The target is a DM13 domain-containing protein from Rhabditida, possibly a single domain of it.

Target sequence: MGIQKYLTAIPLNSTLAPQPFCCITNPGSPWRGVIGKHYEAATEPIEVLDAKTILLPGFRFKGTQPPDGWIYTGKGAINQNTGKKAMVLGRDEPGHHCALHEDYDGSKDLVARLADDQTIYDIDFISIFCYQYDVNFGHISFQLDPENNPVPAFIPPVSSRPLPKIQPGPHC

Starting nanobody (VHH), numbered sequentially along the chain: QVQLVESGGGLVQAEGSLRLSCLVSGDLLSTNHVGWYRQAPGKQREFVARINPRDTIFYADSVRGRFTISKDNSKKTLYLQMGSLQPEDTAVYYCRLIGIDGYWGQGTQVTVSS

Predicted starting complex, target first:
Amino acid sequence: MGIQKYLTAIPLNSTLAPQPFCCITNPGSPWRGVIGKHYEAATEPIEVLDAKTILLPGFRFKGTQPPDGWIYTGKGAINQNTGKKAMVLGRDEPGHHCALHEDYDGSKDLVARLADDQTIYDIDFISIFCYQYDVNFGHISFQLDPENNPVPAFIPPVSSRPLPKIQPGPHC
Amino acid sequence: QVQLVESGGGLVQAEGSLRLSCLVSGDLLSTNHVGWYRQAPGKQREFVARINPRDTIFYADSVRGRFTISKDNSKKTLYLQMGSLQPEDTAVYYCRLIGIDGYWGQGTQVTVSS
Repeated sequence: MGIQKYLTAIPLNSTLAPQPFCCITNPGSPWRGVIGKHYEAATEPIEVLDAKTILLPGFRFKGTQPPDGWIYTGKGAINQNTGKKAMVLGRDEPGHHCALHEDYDGSKDLVARLADDQTIYDIDFISIFCYQYDVNFGHISFQLDPENNPVPAFIPPVSSRPLPKIQPGPHC
Repeated sequence: QVQLVESGGGLVQAEGSLRLSCLVSGDLLSTNHVGWYRQAPGKQREFVARINPRDTIFYADSVRGRFTISKDNSKKTLYLQMGSLQPEDTAVYYCRLIGIDGYWGQGTQVTVSS
């Protein structure tokens, strides 16, 4: 009896697979993610699926009202110079990346892909951001590092087959 | 084809208990974020509880300590055990798959009488 209990291997070896990180939460409301002040910007707790991919559950944003809105990720102060616009999977494509001009009422979840020069370890904010006027509609701050918060590596899509445009893109 | 079928709603007196079930088609329960939401008359749909594939659980403050979310992957069923029910818990309760292709069930009515 107790020999396995006292001899259980410490999980320090490199064979442990990294798992999605759950969750980036609002410090004052751990069942929430972004709690914004403008245009009803909000999410539930955010999960990091891999080094370049985040899940934004219960996404809310009145995107038809401001001039533009973006899922915006970066480091430090939140302004036009400190971040990049993330793409929304199933909506945006390389070469067709548009502002969020539609209303989101929390009934949908977004999956965002960080820009090519970013990983989750290069950023400390996720913002719903008006790039045109340099306005932060709401954000969440965090800091992950590869030693304490390893996540699955991002594996780029297979490039052996071009993706046809099978749906009309959003008008932008 | 995704199907979510809620059951277990009904009429219950205050301080009573109910257990909601949601049958989830295929292997979707074990591989997806799933949760319970509710909508009271005249209000927006609101978050109640969520469980992810790694069994991390979140509750709204209004239900923490009274409700318990759980799942049984072998029965393909998501559960919500509701205790200490109050009239304010009266709503249509929805099961949801969370993600890029998220889906909602049709809902089950819970009515708590005083």

All structures and binding effects described here are model predictions, and experiments might show something different.

## Trial 1: positions 52, 96 and 97

N52D + R96G + L97V is strongly disfavored by the calculation relative to the starting design, which remains the baseline. In the baseline, Arg96 of CDR3 forms a salt bridge with the target's Asp109 and a hydrogen bond to the backbone of its Ser107. The binder's Asn52 and Leu97 only graze target Cys22 and Asp109, respectively.

The variant has no reliable binding pose, so its contacts cannot be read. Glycine has no side chain to replace the arginine, which makes R96G the likeliest cause, although the other substitutions may contribute.

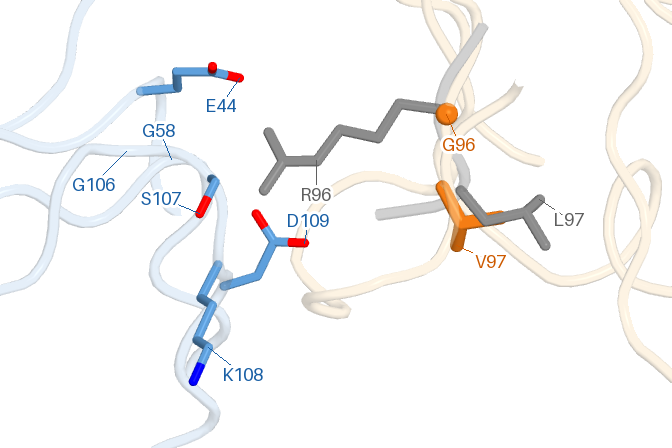
R96G and L97V, with the variant overlaid on the baseline pose near target Ser107 and Asp109; in close-ups, old side chains are gray, new ones orange and target residues blue. Dashes in these pictures mark polar contacts in a single prediction; a bond that most other predictions lack is treated as absent in the text.

## Trial 2: positions 59 and 96

With Y59K + R96Y, predicted affinity decreases sharply. The binder's Tyr59, in CDR2, has only a marginal contact with target Trp31, so Arg96 again seems the greater loss. Tyrosine can donate a hydrogen bond but has no positive charge to pair with target Asp109. No dependable pose emerges to test that explanation.

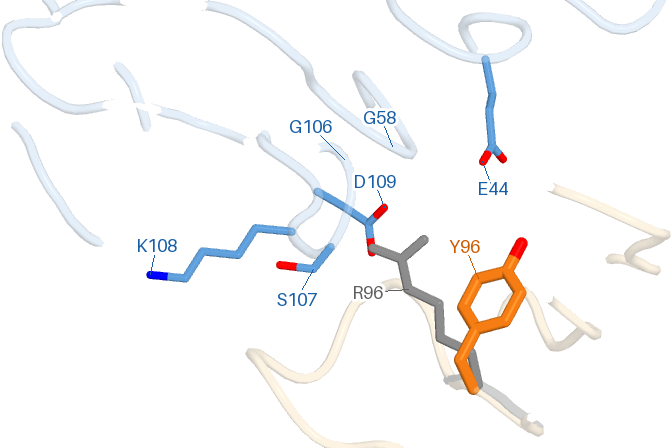
R96Y, with the variant overlaid on the baseline pose near target Ser107, Lys108 and Asp109.

## Trial 3: positions 54, 96 and 99

R54Y + R96S + G99N is predicted to bind far more weakly. In the baseline, the binder's Arg54 rests against target Gln19, and the backbone of its Gly99 hydrogen-bonds to target Asp109. Serine at 96 is short and uncharged, while asparagine at 99 adds bulk where the loop approaches the target closely. Both could disturb recognition of Asp109, but the variant cannot be placed with confidence and the effects are inseparable.

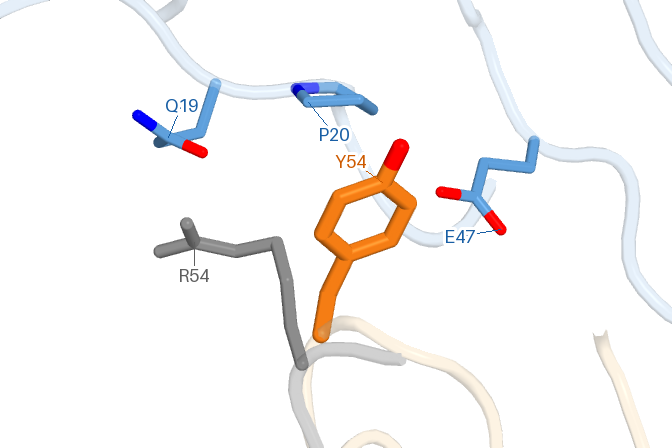
R54Y, with the variant overlaid on the baseline pose near target Gln19, Pro20 and Glu47.

## Trial 4: positions 56, 58 and 100

T56I + F58L + I100P is predicted to be beneficial and becomes the baseline. In CDR2, Thr56 has no persistent target contact, whereas Ile56 lies against target Cys22. Leu58 keeps the phenylalanine's contacts with target Cys22, Cys23 and Pro45 but gives up Thr25. In CDR3, Ile100 touches target Val111, and Pro100 extends this to Tyr6 and Ile166.

The pose also shifts. Binder Val2 and Leu28 meet target Met1, and binder His33 meets Ile3, while binder Phe47 leaves Trp31. Broader nonpolar packing plausibly explains the gain, perhaps helped by proline stiffening the loop, but the credit belongs to the set.

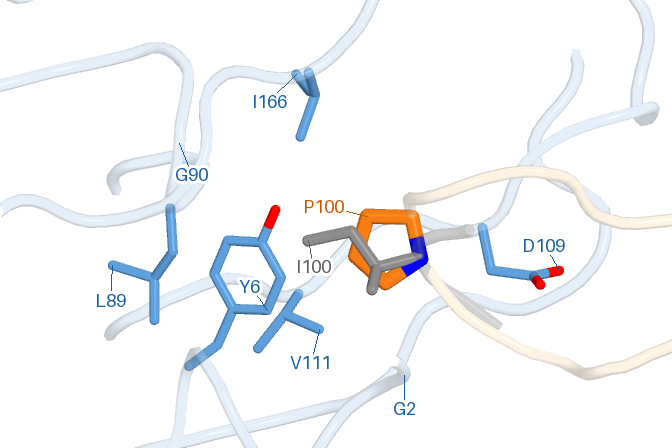
I100P, shown with target residues including Tyr6, Val111 and Ile166.

## Trial 5: position 33

H33R produces a large increase in predicted affinity and is carried forward. His33, in CDR1, lies against target Ile3 and Glu47 and hydrogen-bonds to the glutamate. Arg33 keeps that packing and turns the hydrogen bond into a salt bridge. Histidine is mostly uncharged at neutral pH, whereas arginine offers a full positive charge on a long, flexible side chain.

The new ion pair apparently outweighs some losses nearby: binder Asn52 no longer hydrogen-bonds to Glu47, and binder Arg50 and Leu58 lose contact with target Pro57 and Cys22, respectively.

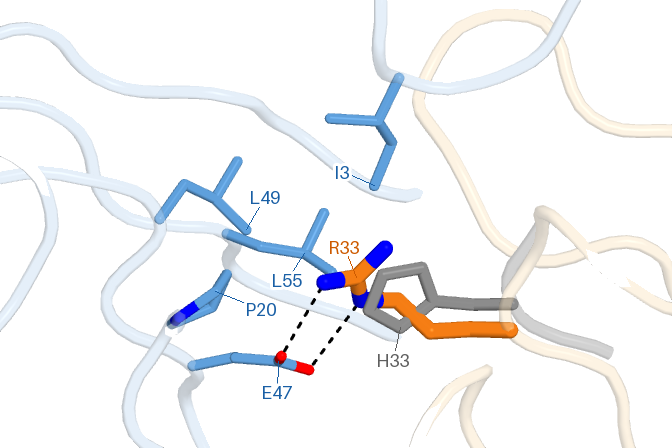
H33R, shown with target Ile3, Glu47, Leu49 and Leu55.

## Trial 6: position 33

R33S is predicted to be strongly deleterious, so Arg33 stays. Ser33 still hydrogen-bonds to target Glu47, but the salt bridge and the packing against Ile3 and Glu47 disappear. Binder Asn32 gains a hydrogen bond to the backbone of target Ile3, and binder Ile98 settles against Pro57, without making up the difference. Taken with the histidine result, this suggests that a neutral hydrogen bond is a poor replacement for arginine's charge and reach.

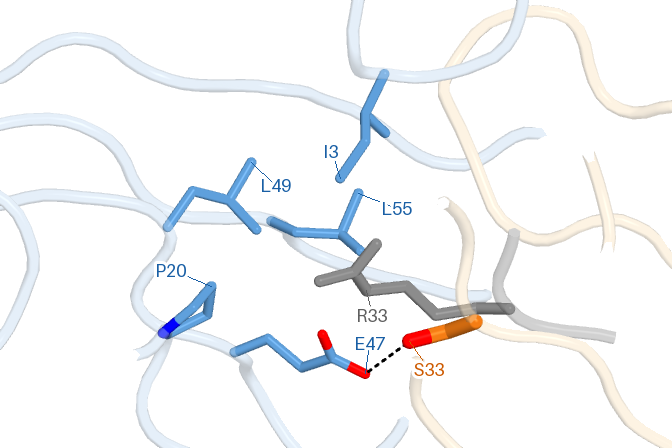
R33S, shown with target Ile3, Glu47, Leu49 and Leu55.

## Trial 7: positions 33 and 100

The calculation heavily disfavors R33L + P100I. Leu33 cannot form a salt bridge and only brushes target Glu47 and Leu55. Ile100 keeps target Val111 but exchanges Tyr6 for Pro164. As the pose shifts, binder Leu58 gains contact with target Cys23 and binder Phe47 loses Glu44. Isoleucine at 100 is simply a return to the starting residue, so the loss of Arg33 probably accounts for much of the decline.

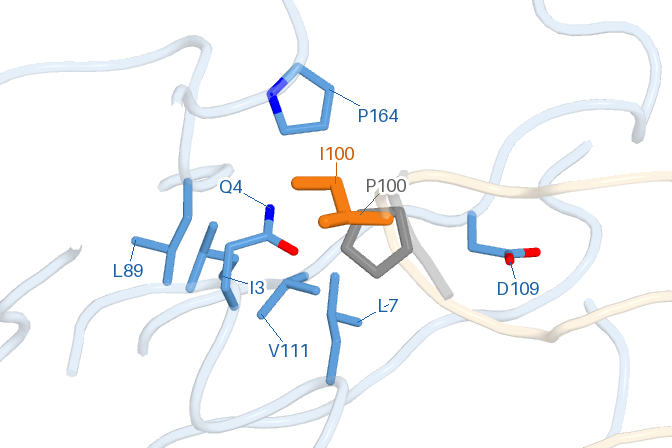
P100I, shown with target residues including Ile3, Val111 and Pro164.

## Trial 8: positions 28, 58 and 100

Predicted affinity decreases greatly with L28R + L58I + P100D. In CDR1, Leu28 rests on target Met1, whereas Arg28 ends up near the like charge of target Arg161. Asp100 loses proline's contacts with target Tyr6 and Val111 and hardly reaches Pro164. Ile58 keeps target Pro45 and adds Cys23 and Trp31. The likely liabilities are therefore the new charges, each replacing a nonpolar contact without finding a complementary partner.

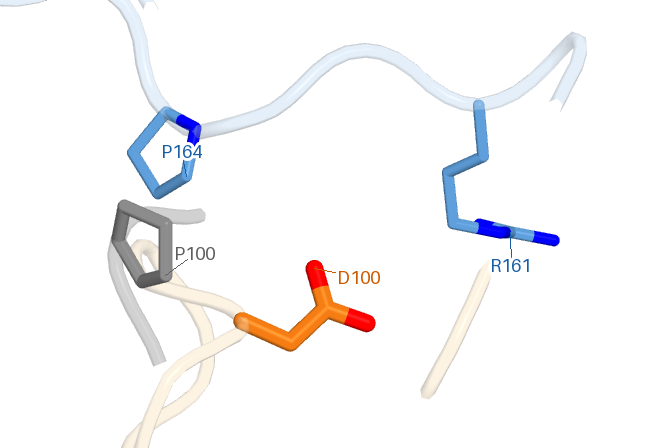
P100D, with the baseline binder overlaid on the new pose near target Arg161 and Pro164.

## Trial 9: position 98

I98V is predicted to be neutral, and the baseline keeps Ile98. This CDR3 side chain makes only glancing contacts with target Ile3, Leu55, Pro57 and Asp109. Valine, shorter by one carbon, retains all but Ile3. A residue so loosely engaged can apparently be trimmed at little cost.

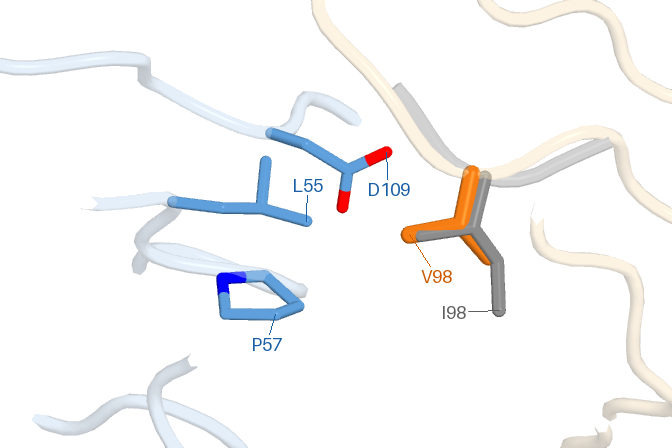
I98V, shown with target Leu55, Pro57 and Asp109.

## Trial 10: positions 52, 96 and 100

N52K + R96H + P100K is predicted to bind much more weakly, and no credible pose is found. Binder Asn52 is only lightly engaged with target Cys22 and Glu47, but the other positions are well connected. Histidine at 96 lacks the length and dependable charge that arginine brings to target Asp109. Lysine at 100 introduces a charge where proline meets target Tyr6 and Val111. Either could be damaging.

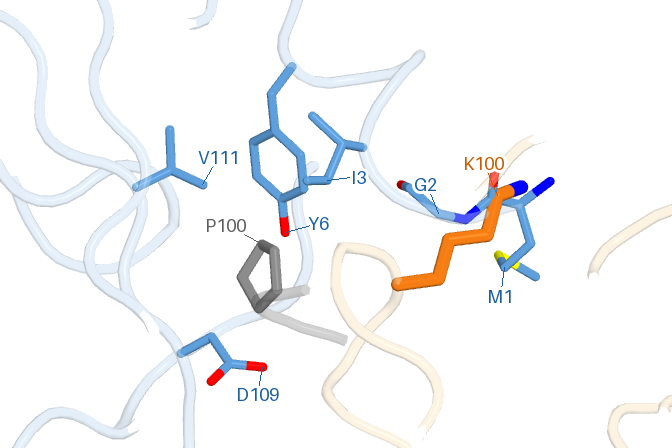
P100K, with the variant overlaid on the baseline pose near target Ile3, Tyr6 and Val111.

## Trial 11: position 54

On its own, R54Y causes a large decrease in predicted affinity. Arg54, in CDR2, lies against target Gln19, whereas Tyr54 finds no lasting contact and the pose shifts. So modest a lost contact does not fully explain the result, though a rigid aromatic ring may fit poorly here. This substitution may also have contributed in trial 3, which weakens that trial as evidence about binder Arg96.

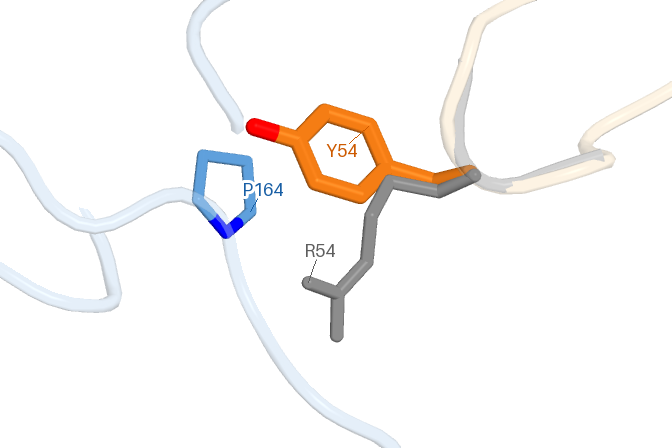
R54Y, with the baseline binder overlaid on the new pose near target Pro164.

## Trial 12: positions 32, 50 and 99

N32M + R50E + G99R is strongly disfavored by the calculation and yields no trustworthy pose. In the baseline, Arg50 of CDR2 forms a salt bridge with target Glu44 and hydrogen-bonds to the backbone of Pro45. Glutamate would be expected to repel this acidic surface. Arginine at 99 may also crowd the backbone hydrogen bond to target Asp109. Binder Asn32 merely skims target Met1, Gly2 and Ile3, so its replacement is a less obvious suspect.

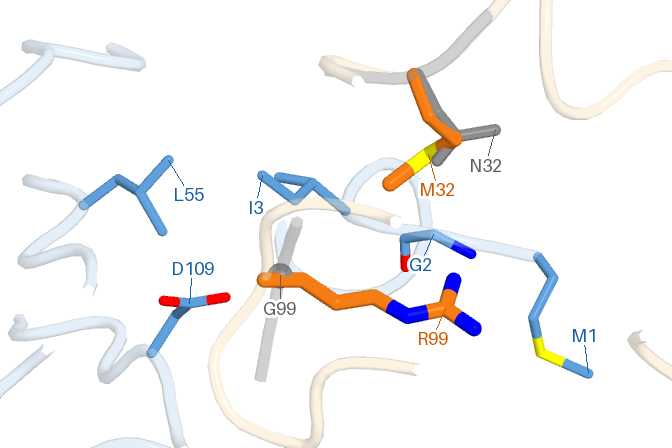
G99R and N32M, with the variant overlaid on the baseline pose near target Met1, Ile3 and Asp109.

## Trial 13: positions 54, 59 and 101

R54Y + Y59D + D101E is predicted to be highly deleterious. The binder's Tyr59 makes slight contact with target Trp31, and its Asp101, in CDR3, forms a salt bridge with target Lys5. Glutamate preserves that negative charge, but without a reliable pose the fate of the bridge is unknown. Because R54Y alone is already strongly disfavored, the result says little about its companions.

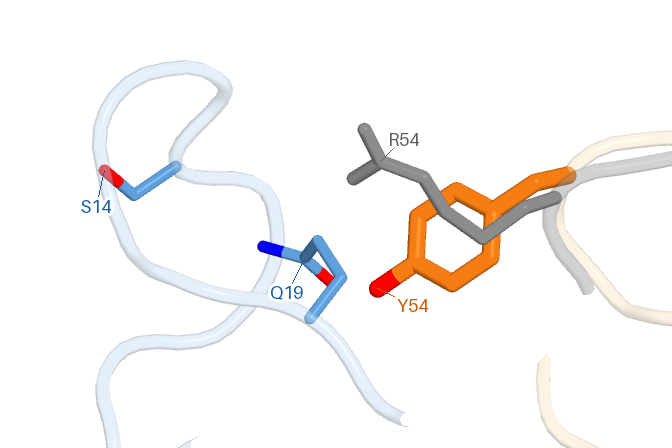
R54Y, with the variant overlaid on the baseline pose near target Ser14 and Gln19.

## Trial 14: positions 50, 56 and 96

For R50Y + I56N + R96Y, predicted affinity decreases steeply, and the model settles on no clear pose. The tyrosines remove the binder's charged partners for target Glu44 and Asp109, while asparagine puts a polar amide where Ile56 meets target Cys22. Each substitution works against an existing interaction, and their shares of the loss cannot be assigned.

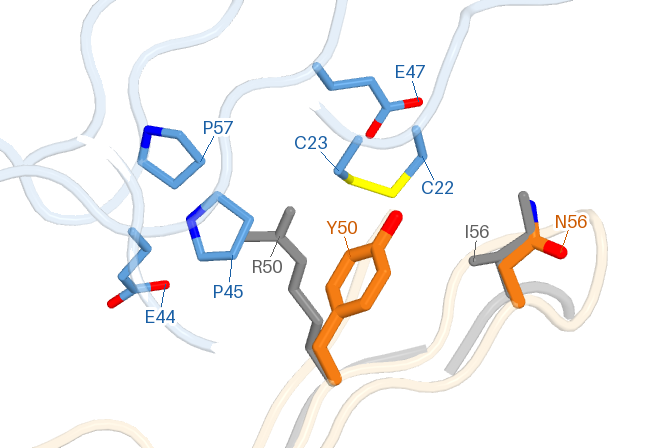
R50Y and I56N, with the variant overlaid on the baseline pose near target Cys22, Glu44 and Pro45.

## Trial 15: positions 50, 54 and 99

R50I + R54N + G99R is predicted to bind far more weakly, in a different pose. Ile50 loses arginine's bonds to target Glu44 and Pro45 and only grazes Leu55. Asn54 leaves target Gln19 to contact Ser107 and hydrogen-bond to its backbone. Arg99 lies on target Trp31, and the glycine's bond to Asp109 is gone. These new contacts reflect a repositioned binder, so they are poor guides to improving the baseline interface.

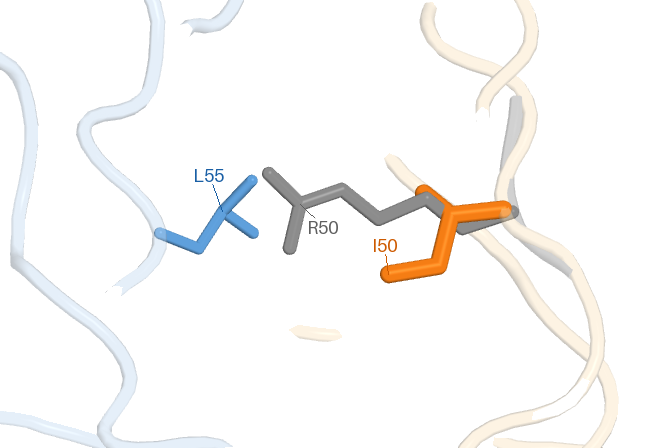
R50I, with the baseline binder overlaid on the new pose near target Leu55.

## Trial 16: positions 98, 100 and 101

Predicted affinity is essentially unchanged by I98L + P100L + D101R, and the baseline is retained. Leu98 sits more firmly than isoleucine against target Pro57 and Asp109. Leu100 loses target Tyr6 but keeps Val111 and reaches Leu89, Leu163 and Ile166. Arg101 gives up the salt bridge with target Lys5 and only just touches Pro164. Added nonpolar packing may offset the lost ion pair, or that pair may contribute little.

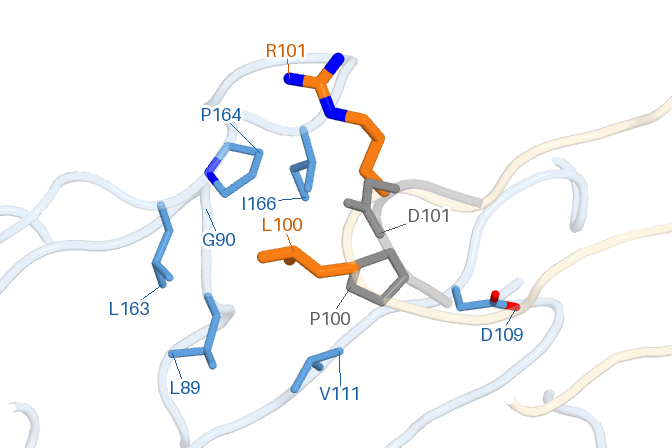
P100L and D101R, shown with target residues including Leu89, Val111, Leu163, Pro164 and Ile166.

## Trial 17: positions 34 and 54

V34F + R54T is predicted to bind more tightly and becomes the baseline. Neither valine nor phenylalanine at CDR1 position 34 makes a sustained target contact, so any effect there is probably indirect. Thr54 preserves the contact with target Gln19, suggesting that a positive charge is unnecessary for it.

Meanwhile, binder Arg50 releases target Glu44 and the Pro45 backbone and forms a salt bridge with Glu47, the partner of binder Arg33. This rearrangement may help, but the contacts do not reveal which substitution drives the gain.

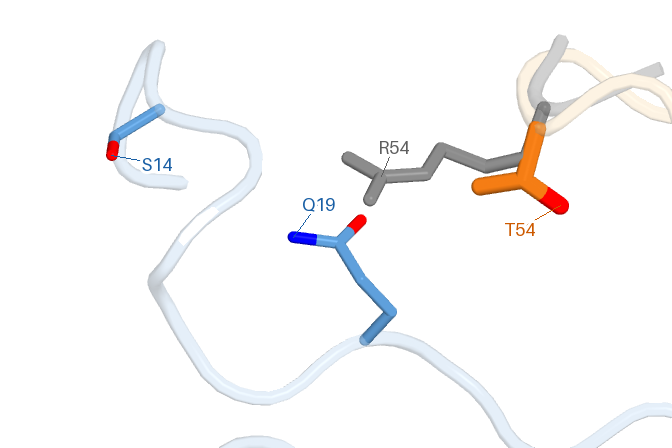
R54T, shown with target Ser14 and Gln19.

## Trial 18: positions 99, 100 and 103

G99S + P100S + Y103E brings a large decrease in predicted affinity, with no dependable pose. In the baseline, binder Gly99 bonds through its backbone to target Asp109, and Pro100 nestles against target Ile3, Tyr6 and Val111. Serines at these positions could alter the loop's shape and weaken its nonpolar packing. Binder Tyr103 has only a faint contact with target Met1, and the role of its replacement is unclear.

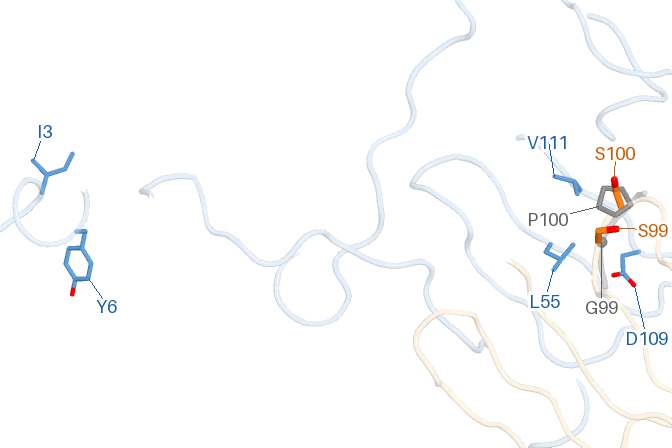
P100S and G99S, shown with target Ile3, Tyr6, Asp109 and Val111.

## The resulting design

The best design overall is the baseline from trial 17, carrying H33R + V34F + R54T + T56I + F58L + I100P. It has a confidently modelled interface and is predicted to bind far more tightly than the starting nanobody.

Its sequence: QVQLVESGGGLVQAEGSLRLSCLVSGDLLSTNRFGWYRQAPGKQREFVARINPTDIILYADSVRGRFTISKDNSKKTLYLQMGSLQPEDTAVYYCRLIGPDGYWGQGTQVTVSS

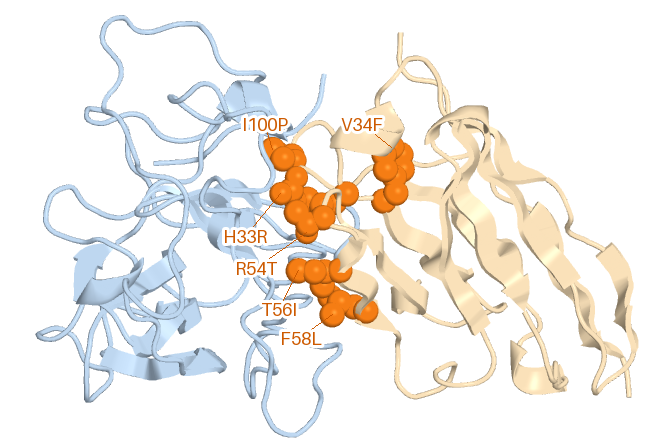
The whole final complex, with the target pale blue, the binder pale orange and side chains that differ from the start as orange spheres.

## What the predictions favor

The predictions favor arginines facing the target's acidic residues. The clearest case is binder Arg33 against target Glu47, supported by single substitutions. Arg50 pairs with Glu44 or Glu47, and Arg96 engages Asp109 and the Ser107 backbone. Every variant lacking Arg50 or Arg96 is strongly disfavored, though always with other substitutions present. The same caveat applies to keeping Gly99, whose backbone bonds to Asp109.

Nonpolar side chains are favored at binder position 100, where proline, or leucine in one combination, meets the surface around target Val111. Ile56 and Leu58 suit target Cys22 and Pro45. Threonine at 54, introduced together with Phe34, keeps the contact with target Gln19. Position 98 accepts similar aliphatic residues, and the salt bridge from binder Asp101 to target Lys5 appears replaceable.

Framework residues also carry the modelled interface, although no trial varies them. Binder Tyr37 hydrogen-bonds to target Glu44, Gln44 and the Arg45 backbone to target Arg60, and Trp104 to the Ser107 backbone. Binder Phe47, Ala60 and Asp61 lie against target Trp31.

The calculations argue most directly against serine at 33 and tyrosine at 54. On the evidence of combined substitutions, they also favor avoiding polar or charged residues at 100, arginine at 28, any side chain at 99, and the loss of arginine at 50 or 96.